# A minibinder against a Sinomicrobium response regulator

The binder covers a largely helical face of a response regulator from Sinomicrobium, along with neighbouring loops, including a stretch near the end of the target's chain. It is a helical minibinder of 75 residues.

Target sequence: MKRTFFKLAIVDDDEYSIKLFEKTVKEIKLWVGLMVFRNESELTAYLSDRQNNVPNILFLKLNLPDKNVLVYLQELRKQQRLQNTLITVYSVTASEESIEEVFVNGANIYMDQPRTYEEFKTVLEKVLKINFQYLESNLNIENFLYRI

Starting binder sequence: MEENKEAYYLMQAVQNRIRKGGSGESLDPILDYVKGIKSKRSLELIFRFVTKNPQVRERVSPEVLEEIKELIASR

Co-folded model of the target and the binder:
């Protein structure tokens, strides 16, 4: 029995990546709602409406055109509403320094984005399961798979 | 990657404590682990993590912040 409906958000301007996220989320059979934002401004607008639920899990593409991700991470982490939001930053290519700055600015996970569909799906499934394990152990003492 | 592994683990532990802990809970006990970190780069990453994240910074005492600075200087 599901006790919590998780909100998953992605910020990515690439249709291939978006379709892969959508397909993977559907296949994992988790009780989640996926929200897709094509740039950082769309997510910011969504969050400005206090009646909107904040995401439990946020995937943020490193190289987006409208705002530096490190600056945006700082902006997100100033918001108390997002204190419990797990943030994964991902990219095809990132320097060691870029990955360090992602964590320094408050990301919880960095995910390498493989170039092939099969590898990307596999990595995404693992990272999503890690995120859900963190959420369940943190939020739900009932862990509750046994209470169905 | 291997060299900075300790910094990433500690940053992750801090974030998990913030997510799971009560409001205003001190992070000083978790940050005591910096005493065992030998890498100057790892300590610098931790210091920047603490100082750049207000939700972390507000839960860390000035004494622990100064200790991290001193450890960096000694490496």
């Amino acid at each position: 029995m599901k006790r919590t409906f998780f909100k998953l958000a992605i910020v990515d301007d690439d249709e291939y990546s978006i379709k892969l996220f959508e397909k993977t989320v559907k296949e994992i059979k988790l009780w989640v709602g996926l929200m897709v934002f094509r740039n950082e401004s769309e997510l910011t607008a969504y969050l400005s409406d206090r009646q909107n639920n904040v995401p439990n899990i946020l995937f943020l593409k490193l190289n987006l055109p409208d705002k530096n991700v490190l600056v945006y991470l700082q902006e997100l982490r100033k918001q108390q509403r997002l204190q419990n939001t797990l943030i994964t930053v991902y990219s095809v290519t990132a320097s060691e320094e870029s990955i360090e700055e992602v964590f320094v600015n408050g990301a919880n996970i960095y995910m390498d984005q493989p170039r092939t569909y099969e590898e990307f799906k596999t990595v995404l499934e693992k990272v999503l399961k890690i995120n859900f394990q963190y959420l369940e152990s943190n939020l739900n003492i009932e862990n509750f798979l046994y209470r169905i | 990657m291997e060299e900075n592994k300790e910094a990433y683990y500690l940053m992750q532990a801090v974030q998990n404590r913030i997510r799971k802990g009560g409001s205003g809970e001190s992070l000083d006990p978790i940050l005591d682990y910096v005493k065992g970190i030998k890498s100057k780069r790892s300590l610098e990453l931790i210091f920047r993590f603490v100082t750049k994240n207000p939700q972390v910074r507000e839960r860390v005492s000035p004494e622990v912040l100064e200790e991290i600075k001193e450890l960096i200087a000694s490496r």

All structures here are computed, and every verdict on binding is a judgement of a modelled interface, never a measurement. Each design swaps one or two binder residues in the best design so far and is compared with it.

## Helices 1 and 3

Q: Would F49->H, in helix 3, be considered an affinity-maturing swap?

A: No, predicted affinity stays flat. F49 rests against the target's V104, whereas histidine hydrogen-bonds to that residue's backbone. The polar bond may offset the lost hydrophobic contact. The starting design stays in place.

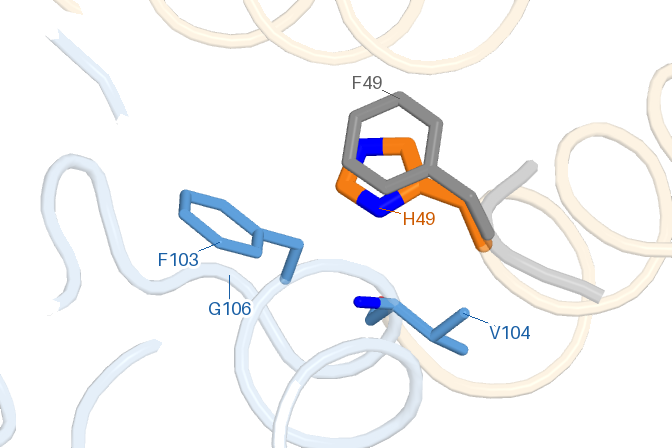
F49->H beside the target's F103, V104 and G106, with the old side chain gray, the new one orange and target residues blue. These views use one predicted model apiece and draw its polar contacts as dashes; the text follows the consensus of the predictions, so the two can differ.

Q: Before Q12->A in helix 1 goes on the order sheet, is it expected to hurt binding?

A: No, it helps in the model. Glutamine only grazes the target's Y134, while alanine nestles against both Y134 and F144. The binder's Y8 also reaches the target's Y146. A small nonpolar side chain probably lets the helix settle closer to these rings. The swap is carried forward.

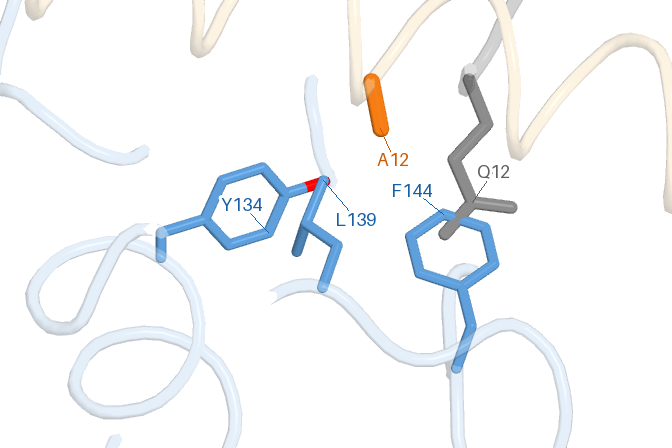
Q12->A with the target's Y134, L139 and F144.

Q: Does R41->K, in helix 3, leave the binder's affinity intact?

A: Yes, predicted affinity is intact. Lysine keeps the positive charge and forms the same salt bridge as arginine with the target's E100. With nothing gained overall, R41 stays.

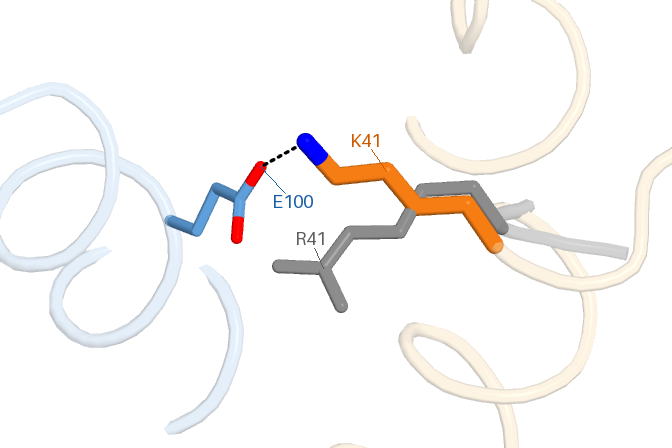
R41->K with the target's E100.

Q: Does the design with A13->E and N16->E, both in helix 1, retain less affinity than the best design so far?

A: No, it is predicted to hold more. Position 13 trades a glancing touch on the target's L139 for one on I141, and E16 lies against the target's Y134, which asparagine only brushed. Salt bridges also appear from the binder's R48 and K52 to the target's E100 and E101, respectively. Neither swap can be credited alone, and both are kept.

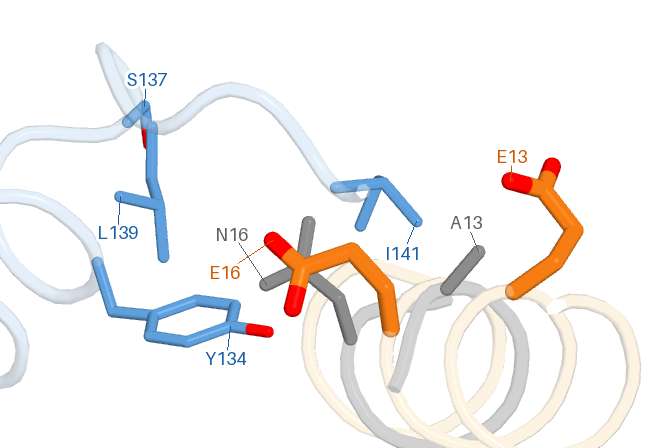
A13->E and N16->E with the target's Y134, S137, L139 and I141.

Q: Would E2->P in the opening loop, together with Y8->F in helix 1, help or hurt the interaction?

A: Hurt, according to the model. Proline reaches the target's Y146, where glutamate had no lasting contact. F8 keeps tyrosine's contact with the target's F103 and also meets E100 and Y146. However, the two newly gained salt bridges disappear. This design alone cannot show which swap is responsible, and both are dropped.

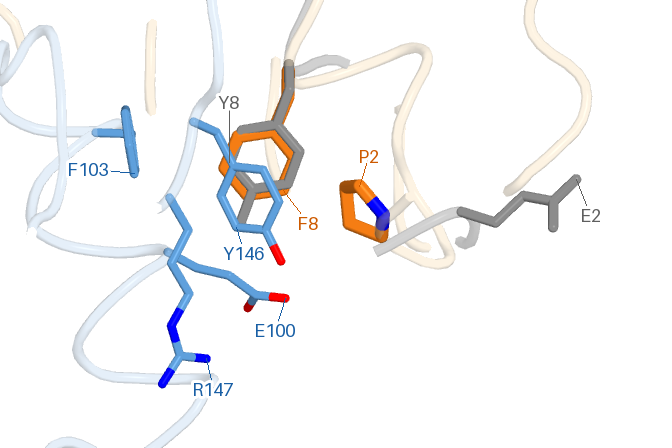
E2->P and Y8->F with the target's E100, F103, Y146 and R147.

Q: Would I18->V in helix 1, with F49->M, count as affinity maturation?

A: No, the pair sharply erodes predicted affinity. Valine keeps the backbone hydrogen bond to the target's Q83 but loses isoleucine's packing against it. Methionine scarcely reaches the target's V104, where phenylalanine sat snugly. Both swaps loosen the fit, so either could contribute, and neither is kept.

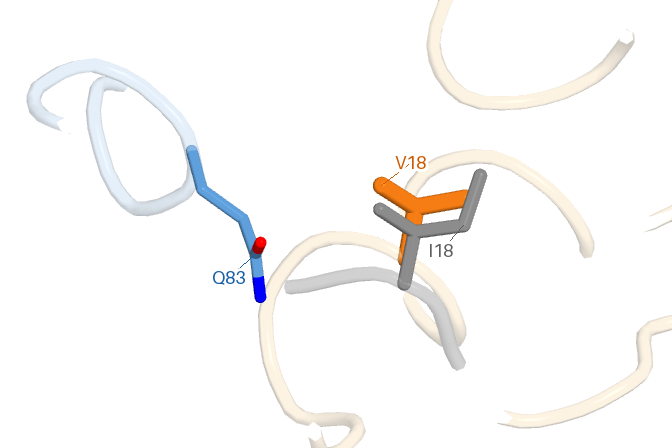
I18->V with the target's Q83.

Q: Before we order Y8->F with R41->K, is binding expected to suffer?

A: No, the pair is essentially neutral in the model. F8 again meets the target's E100, F103 and Y146. This time K41 has no stable partner, and the binder's R48 also lets go of the target's E100, so these bridges seem dispensable here. The best design so far is unchanged.

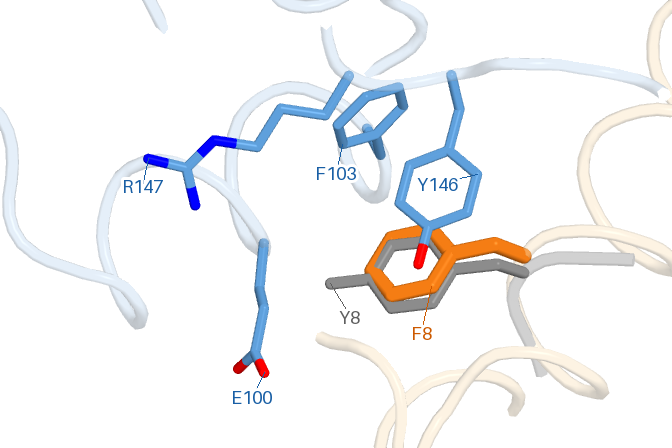
Y8->F with the target's E100, F103, Y146 and R147.

Q: Does Y8->F with G36->K, in helix 2, leave affinity intact?

A: Yes, computed affinity holds, and neither swap is adopted. Position 36 stays clear of the target before and after, while F8 repeats its contacts. Two neutral designs now contain F8, which suggests that the tyrosine hydroxyl is unnecessary and that E2->P was the likelier culprit earlier. The same two salt bridges vanish here as in that design, so their loss alone does not explain its decline.

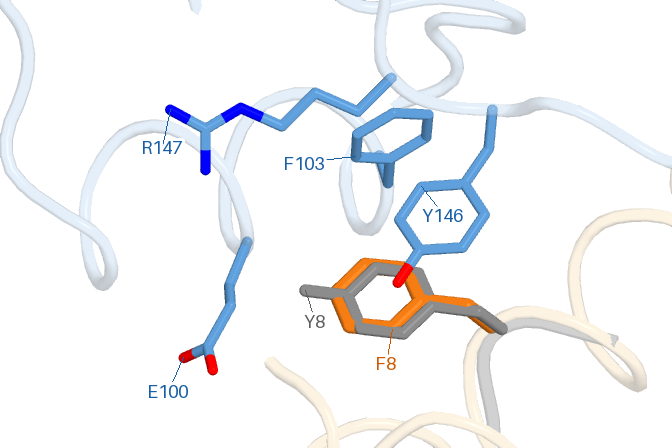
Y8->F alongside the target's E100, F103, Y146 and R147.

## Helix 4 and the neighbouring part of helix 3

Q: Does the E58->A design, altered in helix 4, retain less affinity than the best design so far?

A: No, it is predicted to retain about the same. Neither glutamate nor alanine engages the target, and no other contact shifts. E58 remains.

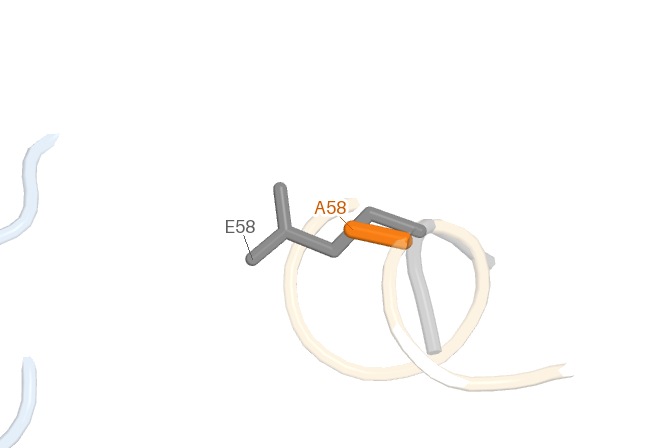
E58->A, with no target residue close enough to be drawn.

Q: Would Q55->H, also in helix 4, help or hurt the interaction?

A: Hurt, and the predicted loss is large. Histidine lies against the target's R77, as glutamine does, and even adds a hydrogen bond to its backbone. Yet the binder's K52 loses the target's E101 and V104, and the binder's R48 loses its bridge to E100. Accommodating the rigid ring may pull helix 3 out of position. Q55 stays.

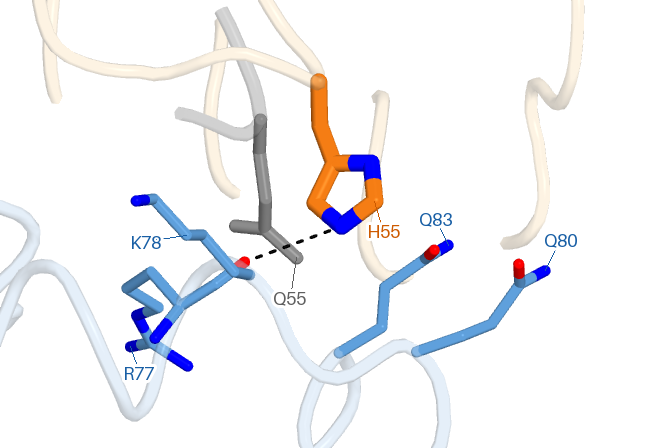
Q55->H with the target's R77, K78, Q80 and Q83.

Q: Would L45->N in helix 3, with N53->Q in the following loop, mature affinity?

A: No, predicted affinity falls steeply. N45 keeps leucine's contacts with the target's E100 and V104 and adds a hydrogen bond to E100. Position 53 shifts from skimming the target's R77 and V104 to G106 to skimming E142 and N143. A polar group beside V104 may be costly, as may the longer loop side chain, but the effects cannot be separated. Both swaps are discarded.

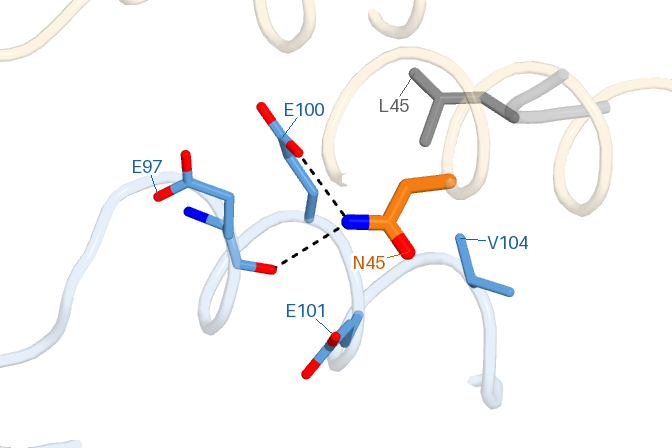
L45->N with the target's E97, E100, E101 and V104.

Q: Before E13->R and K52->E are ordered together, are they expected to hurt binding?

A: Yes, modelled binding suffers badly. R13 makes fuller contact with the target's I141 than glutamate did. At the end of helix 3, though, K52 had paired with the target's E101 and leaned on V104, and E52 instead puts a negative charge beside E101. Repulsion is a plausible cause, although the other swap may contribute. Neither is kept.

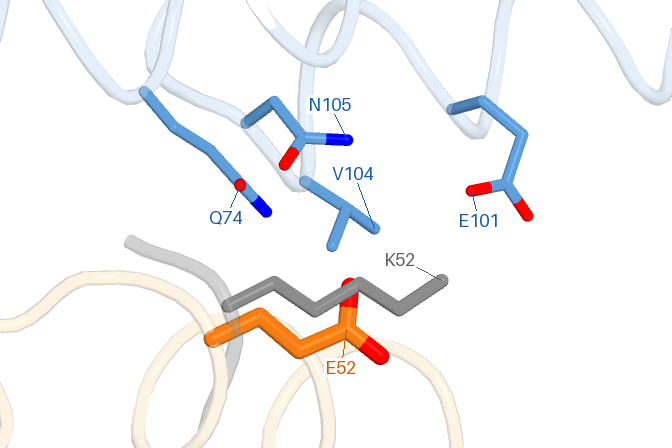
K52->E with the target's Q74, E101, V104 and N105.

Q: Do L45->I and V50->A, both in helix 3, leave affinity intact?

A: Predicted affinity actually increases. Isoleucine stays against the target's E100 but gives up leucine's contact with V104, and position 50 engages the target in neither form. These contacts do not explain the gain, which might come from the binder's internal packing. The pair is carried forward, with the credit undivided.

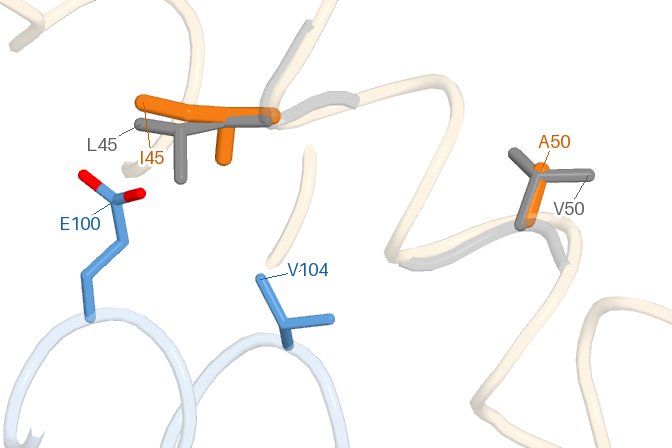
L45->I and V50->A with the target's E100 and V104.

Q: Does the N53->L design retain less affinity than the best design so far?

A: Yes, far less is predicted. Leucine presses against the target's R77 and G106, which asparagine only skims, but the binder's K52 and P54 both lose hold of the target's Q74. Asparagine often supports tight turns, and this loop may depend on that. This would also fit the poor result of the design containing Q53. N53 is retained.

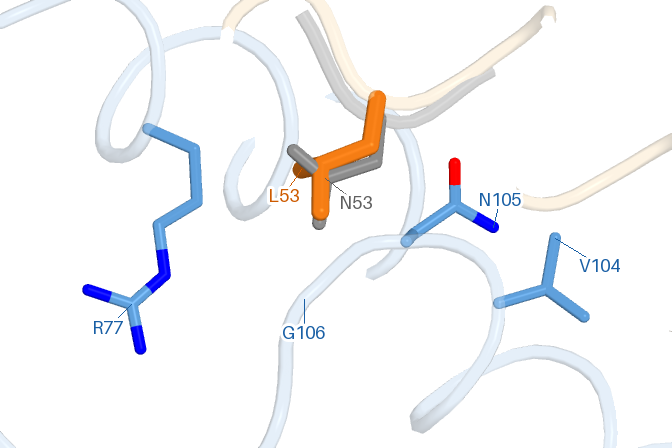
N53->L with the target's R77, V104, N105 and G106.

## Contacts with the target's nonpolar side chains

Q: Would F49->L help or hurt the interaction?

A: Hurt, in the prediction. Leucine still touches the target's V104, but the binder's Q15 loses its hydrogen bond to the backbone of the target's G106. A branched side chain may fill this space less well than a flat ring. F49 stays.

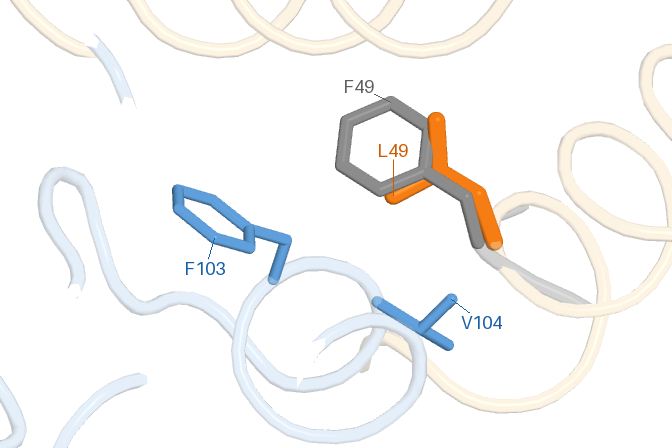
F49->L with the target's F103 and V104.

Q: Would K5->F, early in helix 1, be an affinity-maturing swap?

A: No, computed affinity is about level. Lysine hardly reaches the target's Y146, whereas phenylalanine settles against I141 and F144. Further along the helix, the binder's M11 loses the target's V104, and the binder's Q15 and R19 lose hydrogen bonds to the target backbone at A107 and Y134. Gains at one end may cancel losses toward the other. K5 stays.

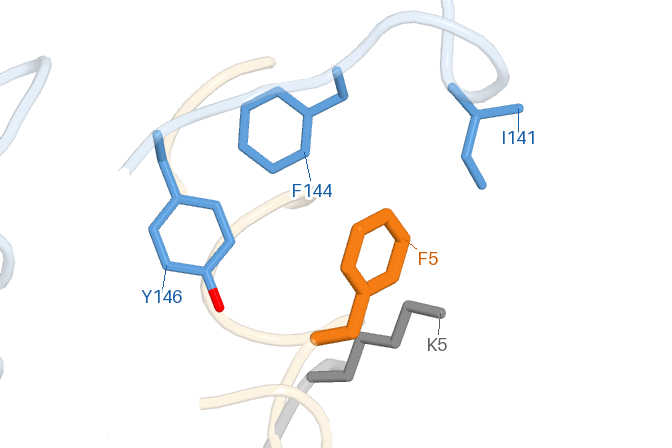
K5->F with the target's I141, F144 and Y146.

Q: Before F49->Y goes on the order sheet, is it expected to hurt binding?

A: Yes, predicted binding suffers. Tyrosine keeps the contact with the target's V104, but the binder's M11, A12 and Q15 lose contacts with the target's V104, F144 and G106, respectively. The extra hydroxyl may nudge helix 1 aside. Taken together, the variants suggest a site suited to a ring no longer than phenylalanine, since the smaller histidine was tolerated in the starting design. The swap is not kept.

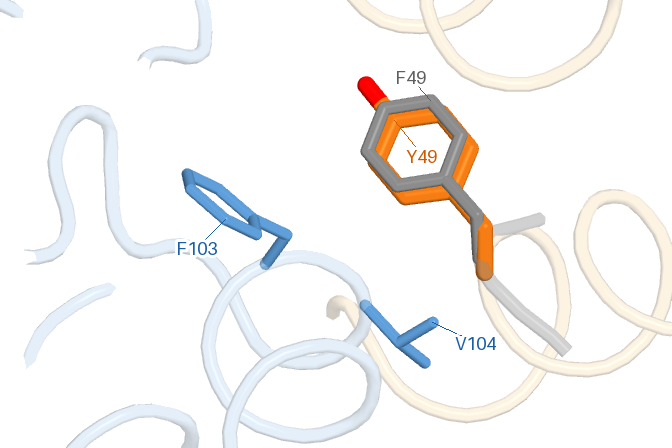
F49->Y with the target's F103 and V104.

## What this surface wants

The best design overall carries Q12->A, A13->E, N16->E, L45->I and V50->A. It is predicted to bind far better than the starting design, and its interface is modelled with confidence.

Final binder sequence: MEENKEAYYLMAEVQERIRKGGSGESLDPILDYVKGIKSKRSLEIIFRFATKNPQVRERVSPEVLEEIKELIASR

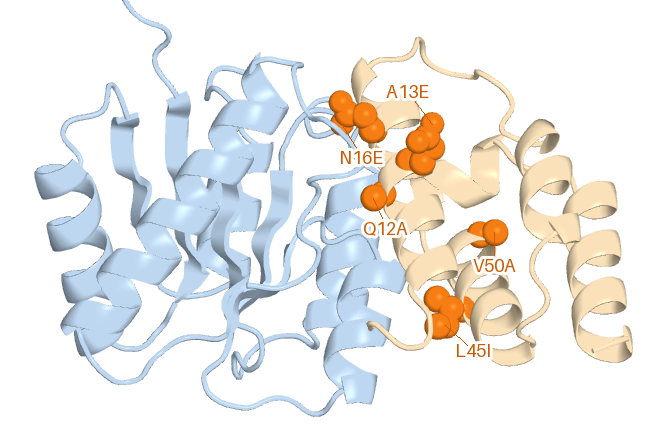
The final complex, with the target pale blue, the binder pale orange and side chains that differ from the start shown as orange spheres.

Along helix 1, the predictions favor an aromatic residue at 8 and methionine at 11 against the target's F103, and a small residue at 12 against the target's F144. The binder's Q15 bonds to the target backbone at G106 and A107, while the binder's I18 and R19 cover the target's Q83 and N84. Glutamates at 13 and 16 are favored as a pair.

Along helix 3, the predictions favor phenylalanine at 49 against the target's V104, and isoleucine at 45 together with alanine at 50. Positive charges at 41, 48 and 52 complement the target's E100 and E101, though individual bridges can lapse without a predicted cost. Beyond that helix, the binder's N53, P54 and Q55 are best left alone, with the latter two resting on the target's helix around R77.

The predictions argue against leucine or tyrosine at 49, leucine at 53, histidine at 55 and, less certainly, a negative charge at 52 or proline at 2. On this surface, a new local contact is often no gain when established contacts elsewhere slip.